Student: The target is a bacterial UDP-N-acetylglucosamine kinase: MPLIAGPKLTNFEDVHPDLRKEAIGLIADVLAKSKSSNRPRLIHLCGIPGAGKTRYAKQWISQNCDFVCVQFDTVMEQLSGYCRDRSELGLAKAFQKWELPARAIGYHLFQSLVENRRNILFDHSATSKSHIELIQNVKNMGYHTEMHYLSCSPDEAIRRVQQREKIIQRHTPEKLIHDRHNALPELLPVYESLVDLFVSVS

The starting nanobody, numbered sequentially along its chain, is: EVQLVESGGGLVQAGGSLRLFCAASGFTIDGEYMAWLRQAPGKRREWVALITDKDRIIYADSVKDRFTISRDNAKNTVSLQMNSLKPEDTAIYFCARLFDDESSLWGQGTQVTVSS

Computed backbone of the complex, before any changes:
Amino acid sequence: MPLIAGPKLTNFEDVHPDLRKEAIGLIADVLAKSKSSNRPRLIHLCGIPGAGKTRYAKQWISQNCDFVCVQFDTVMEQLSGYCRDRSELGLAKAFQKWELPARAIGYHLFQSLVENRRNILFDHSATSKSHIELIQNVKNMGYHTEMHYLSCSPDEAIRRVQQREKIIQRHTPEKLIHDRHNALPELLPVYESLVDLFVSVS
Amino acid sequence: EVQLVESGGGLVQAGGSLRLFCAASGFTIDGEYMAWLRQAPGKRREWVALITDKDRIIYADSVKDRFTISRDNAKNTVSLQMNSLKPEDTAIYFCARLFDDESSLWGQGTQVTVSS
């Protein structure tokens, strides 16, 4: 049963066959290096760009080694074609070419982890409505679901993003941070009622 | 002009039923994520029910099996059938249109009061 409904999500079946073969191998490696759980857990992160989700995820994994982290940028960085194109075309063009395939592979990885009852940390902003359905589907498969909300003022988020732009792969527009800051509180009541545990991280 | 208008609230005894309606104007509800939320005095807004762009339905655990959300595309309305009402269901009920990466559209709300 697909975990994510709707036509807007990139389907794995639409990914180029050679890339699908590579992705299947990468997913098999992740499954081989992880263990199933009798009481599987999903930790879904939530917060605007610059809120500190990636740092929080790294700390969580270091303290909870039985969790698998799903992050679309990490999936993309593991693809040989992306690595080649990043070197030859530069970060922006490589990202533009590979972001959708990486998302499709990332959701397929997520689906595979859930089907194999892995503990999952999902490093995602939660500003897509389709993740409401994703969380419900995972609950229906017997997962304990948590959302960990990282609140951050837009001013602080912008400062963090600007400080890191020399290292990160693309510029995050100030307007996007503001838009998501304004939109996210509207979705929080849904997530808070939907998940088994809602945690505000200070 | 784009708006949502809720109706059907009122006073009801515990164990009773009410049906709420949300009339949309200025846009078509077909293919939209439409939700009901509620807010009791002094409490944060709480999500109640969702109907997705593909008519998939999701409920908050507290109302599951008691409440039913539905969409009527011909009348451009969303409704919420509330059965087996409890005093803790007392709240202002809001209809909302949810978006990605921008603020939701809200109605003004309709009061539901469940007496014990």

All structures and binding effects here are computed, and none is measured.

The first trial is L98K. The binder's Leu98, in CDR3, grazes the target's Lys129 and Ile132. What would you expect this to do to binding?

Tutor: Probably weaken it greatly. The variant has no reliable predicted placement. Lysine may be unwelcome because it brings a positive charge near Lys129.

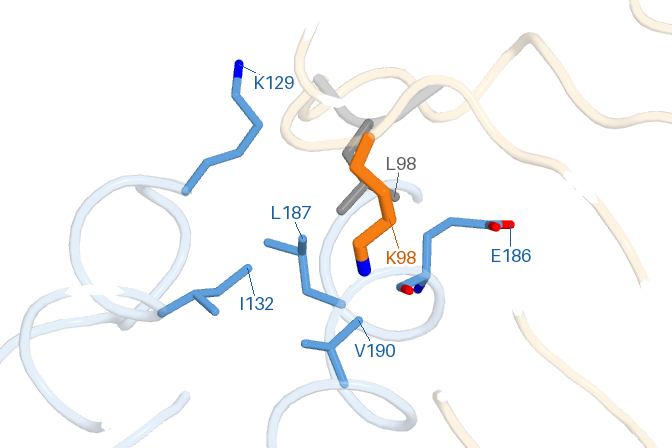
L98K overlaid on the earlier pose near Lys129 and Ile132, with the old side chain gray, the new one orange and target residues blue. Dashes in these pictures mark polar contacts in a single prediction; some don't hold up in repeat predictions, and the text doesn't count them.

Student: Lys54, in CDR2, has no lasting contact with the target. Should K54W be considered a gain-of-binding variant?

Tutor: No, it is predicted to lose a great deal of binding, and its position on the target becomes uncertain. The contacts don't explain why.

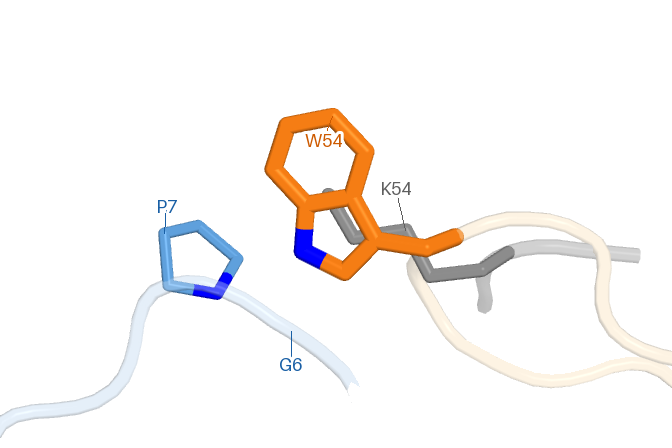
K54W, shown with the target's Gly6 and Pro7.

Student: Arg56, also in CDR2, hydrogen-bonds to the target's Asn137. Rank R56M against the template, our best design so far: which binds more strongly?

Tutor: Neither; they look equivalent in the prediction, so Arg56 stays. Methionine rests against the target's Glu133 and Gln136, perhaps offsetting the lost hydrogen bond and a lost salt bridge between the binder's Arg44 and the target's Glu192.

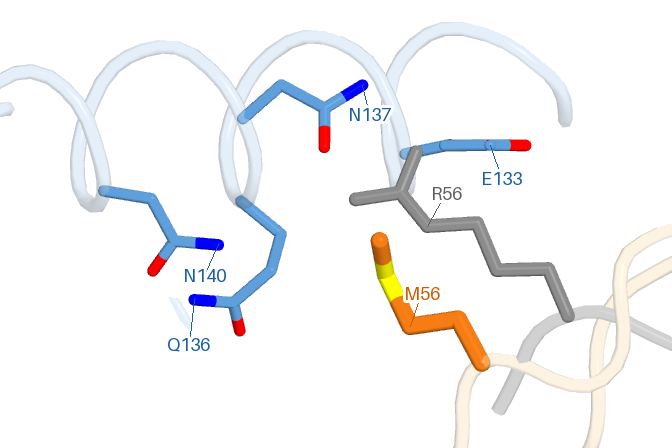
R56M with the target's Glu133, Gln136 and Asn137.

Student: Glu102, in CDR3, only brushes the target's Ala183. What would you expect from E102P?

Tutor: Expect much weaker binding, with no dependable modelled complex. Proline restricts the backbone and removes its amide hydrogen, which may distort the loop.

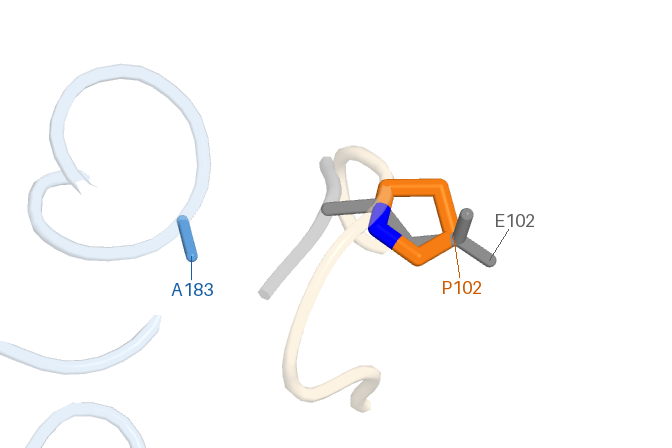
E102P beside the target's Ala183.

Student: Its neighbour Asp101 hydrogen-bonds to the target's Thr127 and lies against Arg180, forming a salt bridge. What might D101I do to binding, if anything?

Tutor: Probably weaken it. No trustworthy arrangement emerges. An isoleucine side chain can make neither polar interaction, so this spot seems to need a polar group.

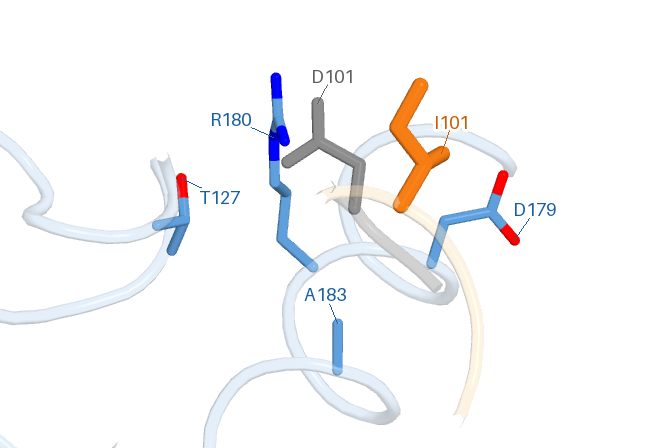
D101I with the target's Thr127 and Arg180.

Student: Back to Leu98 and its light contact with the target's Lys129 and Ile132. Does L98M gain binding?

Tutor: No, predicted binding falls, though less than with lysine, and the docking is uncertain. Methionine is hydrophobic but unbranched, so leucine's shape may matter too.

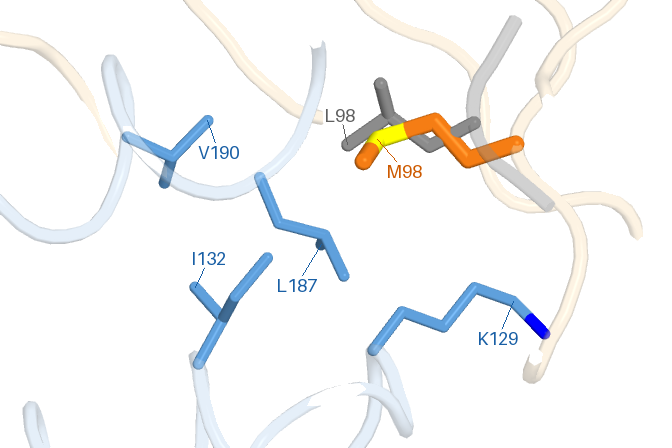
L98M near the target's Lys129, Ile132 and Leu187.

Student: Tyr33, in CDR1, leans on the target's Lys129 and hydrogen-bonds to Glu133. Which binds more strongly, Y33Q or the template?

Tutor: The template, by a wide predicted margin. The variant finds no convincing fit. Glutamine can hydrogen-bond, but it probably cannot replace the ring's broad surface against the lysine.

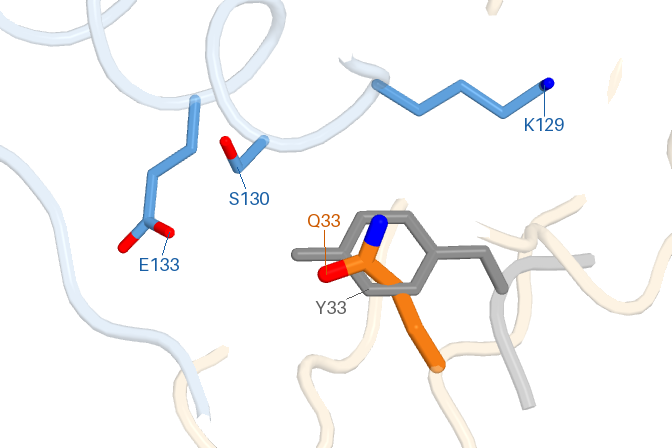
Y33Q with the target's Lys129 and Glu133.

Student: Leu50, in CDR2, sits against the target's Ile132. What happens with L50V?

Tutor: Binding is likely to be far weaker, and the complex is poorly defined. Valine is shorter and may fail to reach Ile132.

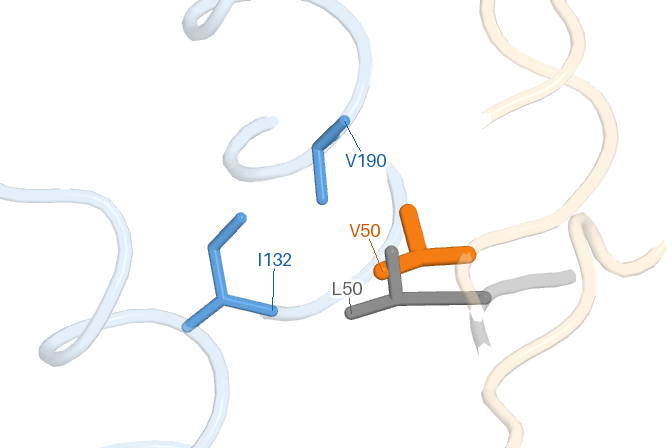
L50V near the target's Ile132 and Val190.

Student: And what would you expect of L50Y, which puts a larger residue at that same contact with Ile132?

Tutor: Probably much weaker binding, again without a credible placement. The ring may crowd the site, suggesting a narrow tolerance for size.

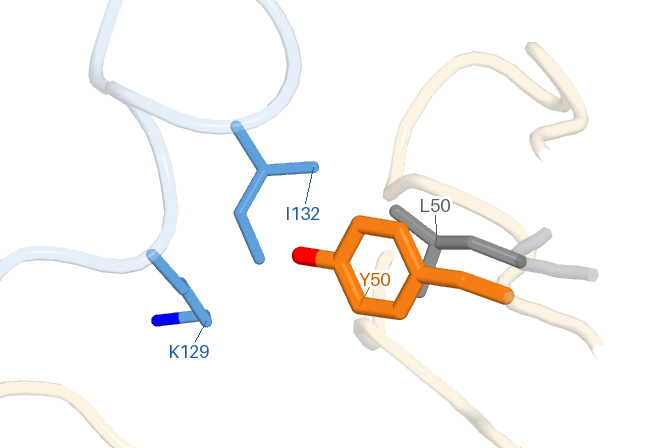
L50Y with the target's Lys129 and Ile132.

Student: Is L98V a gain-of-binding variant? It shortens the leucine that skims the target's Lys129 and Ile132.

Tutor: No, the predicted loss is large and the binding position unresolved. Lysine, methionine and valine all fall short, so leucine may support the loop's shape more than its slight target contacts suggest.

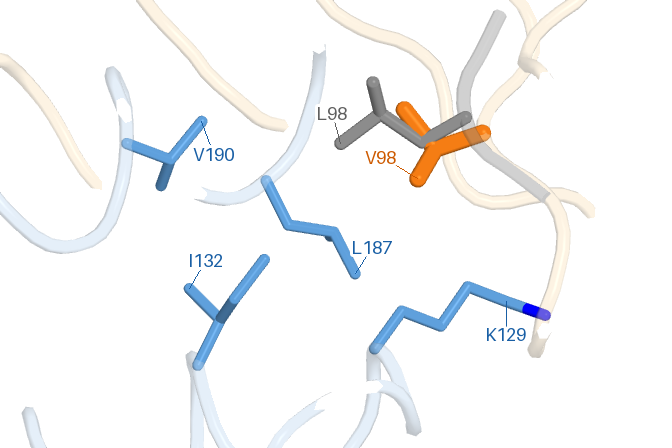
L98V near the target's Lys129, Ile132 and Val190.

Student: Asp100, in CDR3, touches the target's Ser128, hydrogen-bonds to the backbone of Lys129 and pairs with that lysine's charge. How does D100L rank against the template?

Tutor: The template is predicted to bind far more strongly, and the variant has no settled orientation. Leucine offers neither a charge nor a side-chain hydrogen-bond acceptor, which likely leaves this polar patch unsatisfied.

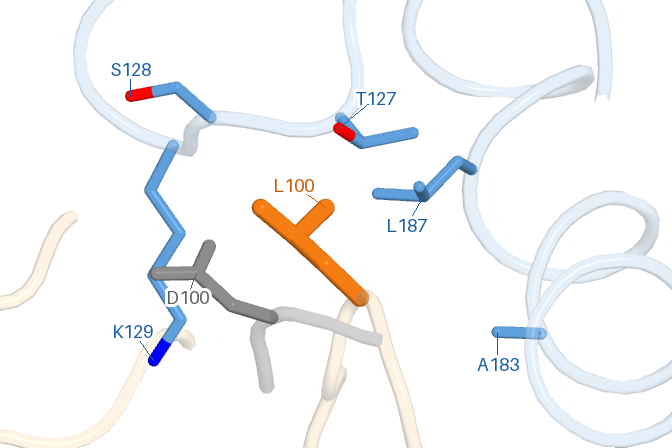
D100L with the target's Ser128 and Lys129.

Student: Phe99, in the same loop, makes only glancing contact with the target's Lys129. What would you expect if F99G were applied?

Tutor: Expect stronger binding, probably, so this becomes the template. Glycine itself just grazes the target's Lys129 and Leu187. However, the binder's Leu98 gains a backbone hydrogen bond to Lys129 and Asp101 settles against Thr127, although Asp100 loses its salt bridge. Removing the ring and freeing the backbone may let CDR3 seat better.

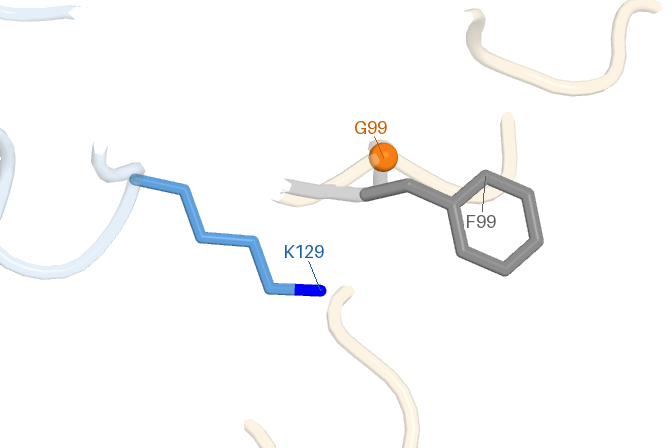
F99G beside the target's Lys129.

Student: Asp101 now rests on the target's Thr127, with hydrogen bonds that include one between their backbones, and still meets Arg180 in a salt bridge. What should D101N do to binding?

Tutor: Probably strengthen it, and Asn101 joins Gly99 in the template. Asparagine keeps the Thr127 contacts, exchanges the salt bridge for a hydrogen bond to Arg180, and touches Ser128, bonding to its backbone. Elsewhere, the binder's Ser103 meets the target's Asn182, while Ser104 loses a backbone hydrogen bond to Glu186. An amide both donates and accepts hydrogen bonds, which may suit this target loop better than a charge.

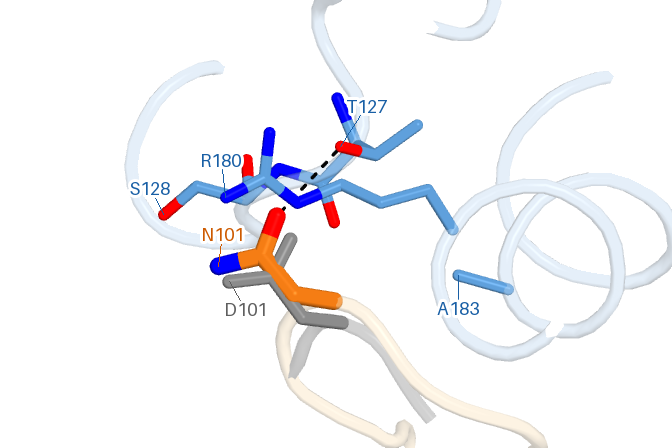
D101N with the target's Thr127, Ser128 and Arg180.

Student: Leu50 still contacts the target's Ile132. Should L50Q count as a gain of binding?

Tutor: No, it shows a large computed loss and no reliable fit. Glutamine is near leucine in size but polar. Together with valine and tyrosine, it suggests that both shape and hydrophobicity matter here.

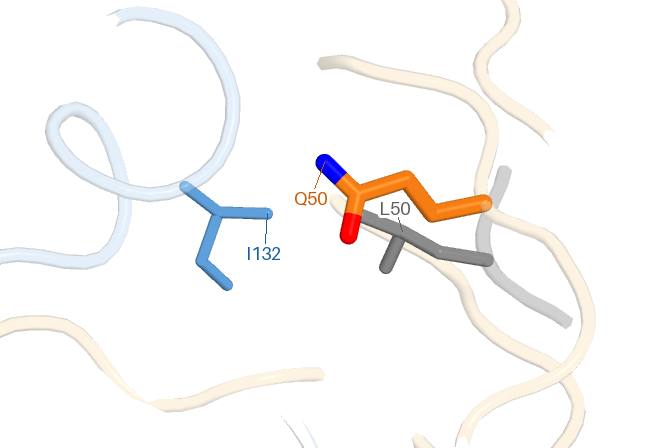
L50Q beside the target's Ile132.

Student: In this template, Arg56 has a salt bridge to the target's Glu133 as well as its hydrogen bond to Asn137. How does R56M rank now?

Tutor: The variant appears stronger in the prediction, and Met56 is carried forward. It again lies along Glu133 and Gln136. The binder's Lys54 takes over the salt bridge to Glu133 and its Glu32 pairs with the target's Lys129, though its Glu102 nears the like-charged Asp179. The binder's Leu37, Arg44 and Ile58 lose contacts with Pro189, Glu192 and Gln136, respectively. This mutation was neutral earlier, so its benefit seems to depend on the altered CDR3.

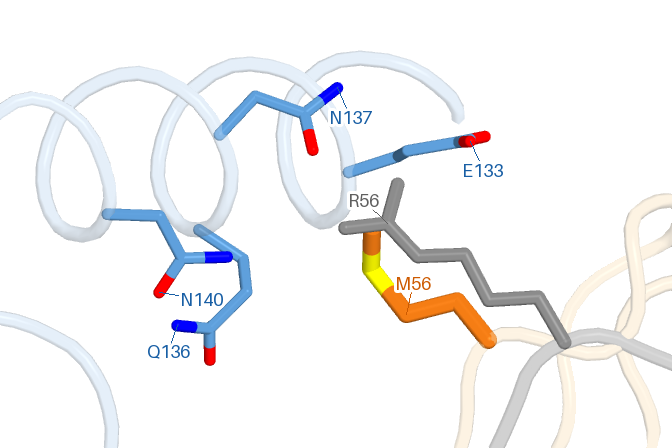
R56M with the target's Glu133, Gln136, Asn137 and Asn140.

Student: With Met56 lying along the target's Glu133 and Gln136, what would you expect from M56H?

Tutor: Expect weaker binding, most likely. Histidine touches Glu133 and hydrogen-bonds to it, but gives up Gln136. The binder also loses Lys54's salt bridge to Glu133 and Ser104's hydrogen bond to Glu186. A flexible nonpolar chain may cover this helix better, without competing for the glutamate.

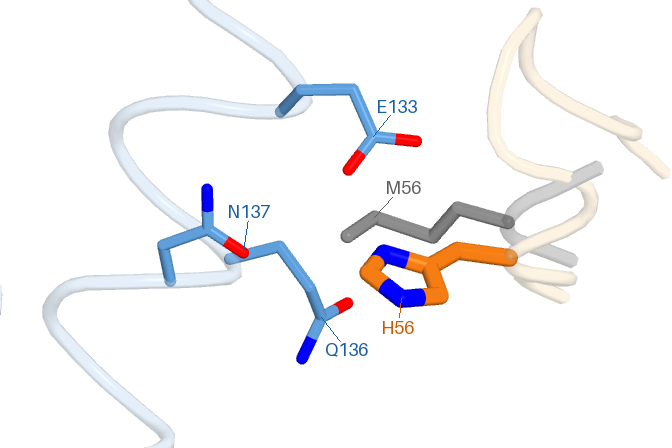
M56H with the target's Glu133 and Gln136.

Student: Asn101 nestles against the target's Thr127, Ser128 and Arg180, hydrogen-bonding to the first two. What would N101E do to binding?

Tutor: Probably weaken it. Glutamate keeps the Thr127 bonds and gains both a salt bridge and a backbone hydrogen bond with Arg180, but loses the bond to Ser128's backbone. Both acids trail asparagine, so a short amide's fit seems to matter more than charge pairing.

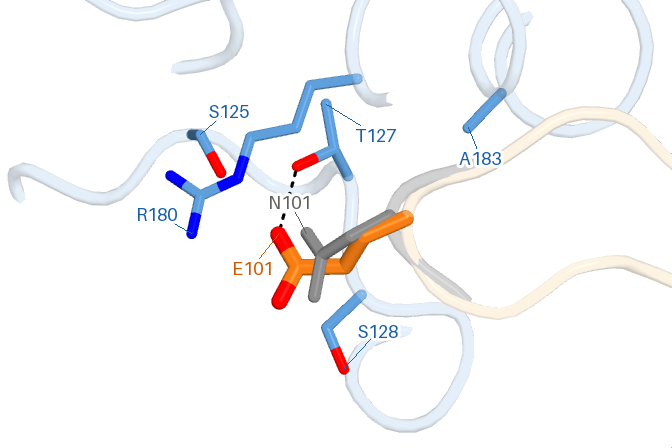
N101E with the target's Thr127, Ser128 and Arg180.

Student: Ile58, in CDR2, now has only faint contact with the target's Ile132, Gln136 and Leu194. Does I58V gain binding?

Tutor: Yes, it is predicted to gain, and Val58 is kept. Valine sits against Leu194 and the binder's Lys54 comes to rest on Glu133, although the binder's Trp106 loses its hydrogen bond to Glu186. Dropping one carbon may let the surfaces fit more closely.

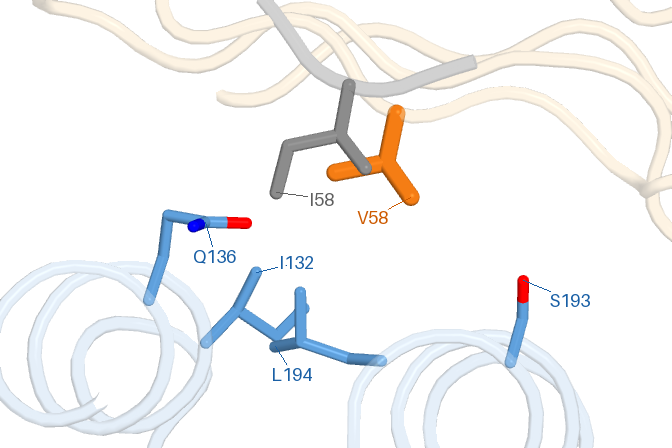
I58V with the target's Ile132, Gln136 and Leu194.

Student: Which design is best overall?

Tutor: The one carrying R56M+I58V+F99G+D101N, predicted to bind far more strongly than the start, with a confidently modelled interface: EVQLVESGGGLVQAGGSLRLFCAASGFTIDGEYMAWLRQAPGKRREWVALITDKDMIVYADSVKDRFTISRDNAKNTVSLQMNSLKPEDTAIYFCARLGDNESSLWGQGTQVTVSS

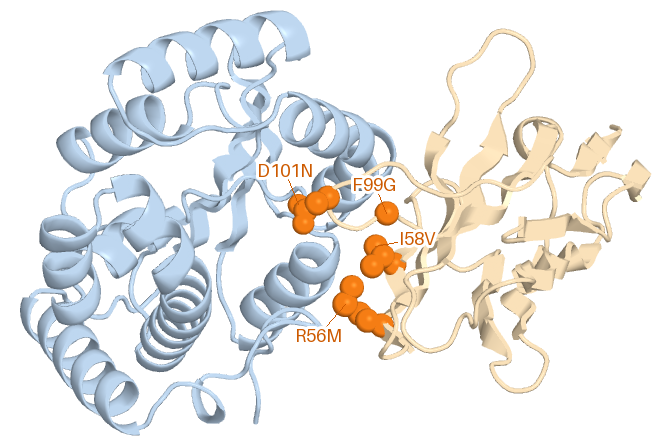
The final complex, with the target pale blue, the binder pale orange and the changed side chains as orange spheres.

Student: What does this target want from a binder?

Tutor: The predictions favor short polar side chains facing the target's Thr127, Ser128 and Lys129. The binder's Asp100 and Asn101 supply hydrogen bonds there, with Asn101 also touching Arg180. Glycine at 99 appears to help that loop seat, and Leu98 bonds to Lys129 through its backbone.

Along the target's helix from Lys129 to Gln136, they favor Tyr33's aromatic ring, leucine at 50 against Ile132, and flexible methionine at 56 once CDR3 is altered. The binder's Glu32 pairs with Lys129, while Thr52 and Lys54 meet Glu133. On the other side, a small hydrophobic valine at 58 suits the target's Leu194. The binder's Trp47 covers Pro189, Val190 and Ser193, and its Ser104 and Trp106 meet Glu186, though no trial changes those three binder residues.

The predictions disfavor replacing Leu50, Leu98 or Tyr33, hydrophobic side chains at 100 or 101, glutamate at 101, proline at 102, tryptophan at 54 and histidine at 56. They also suggest that an added salt bridge need not help, and that a residue with little target contact can still matter greatly.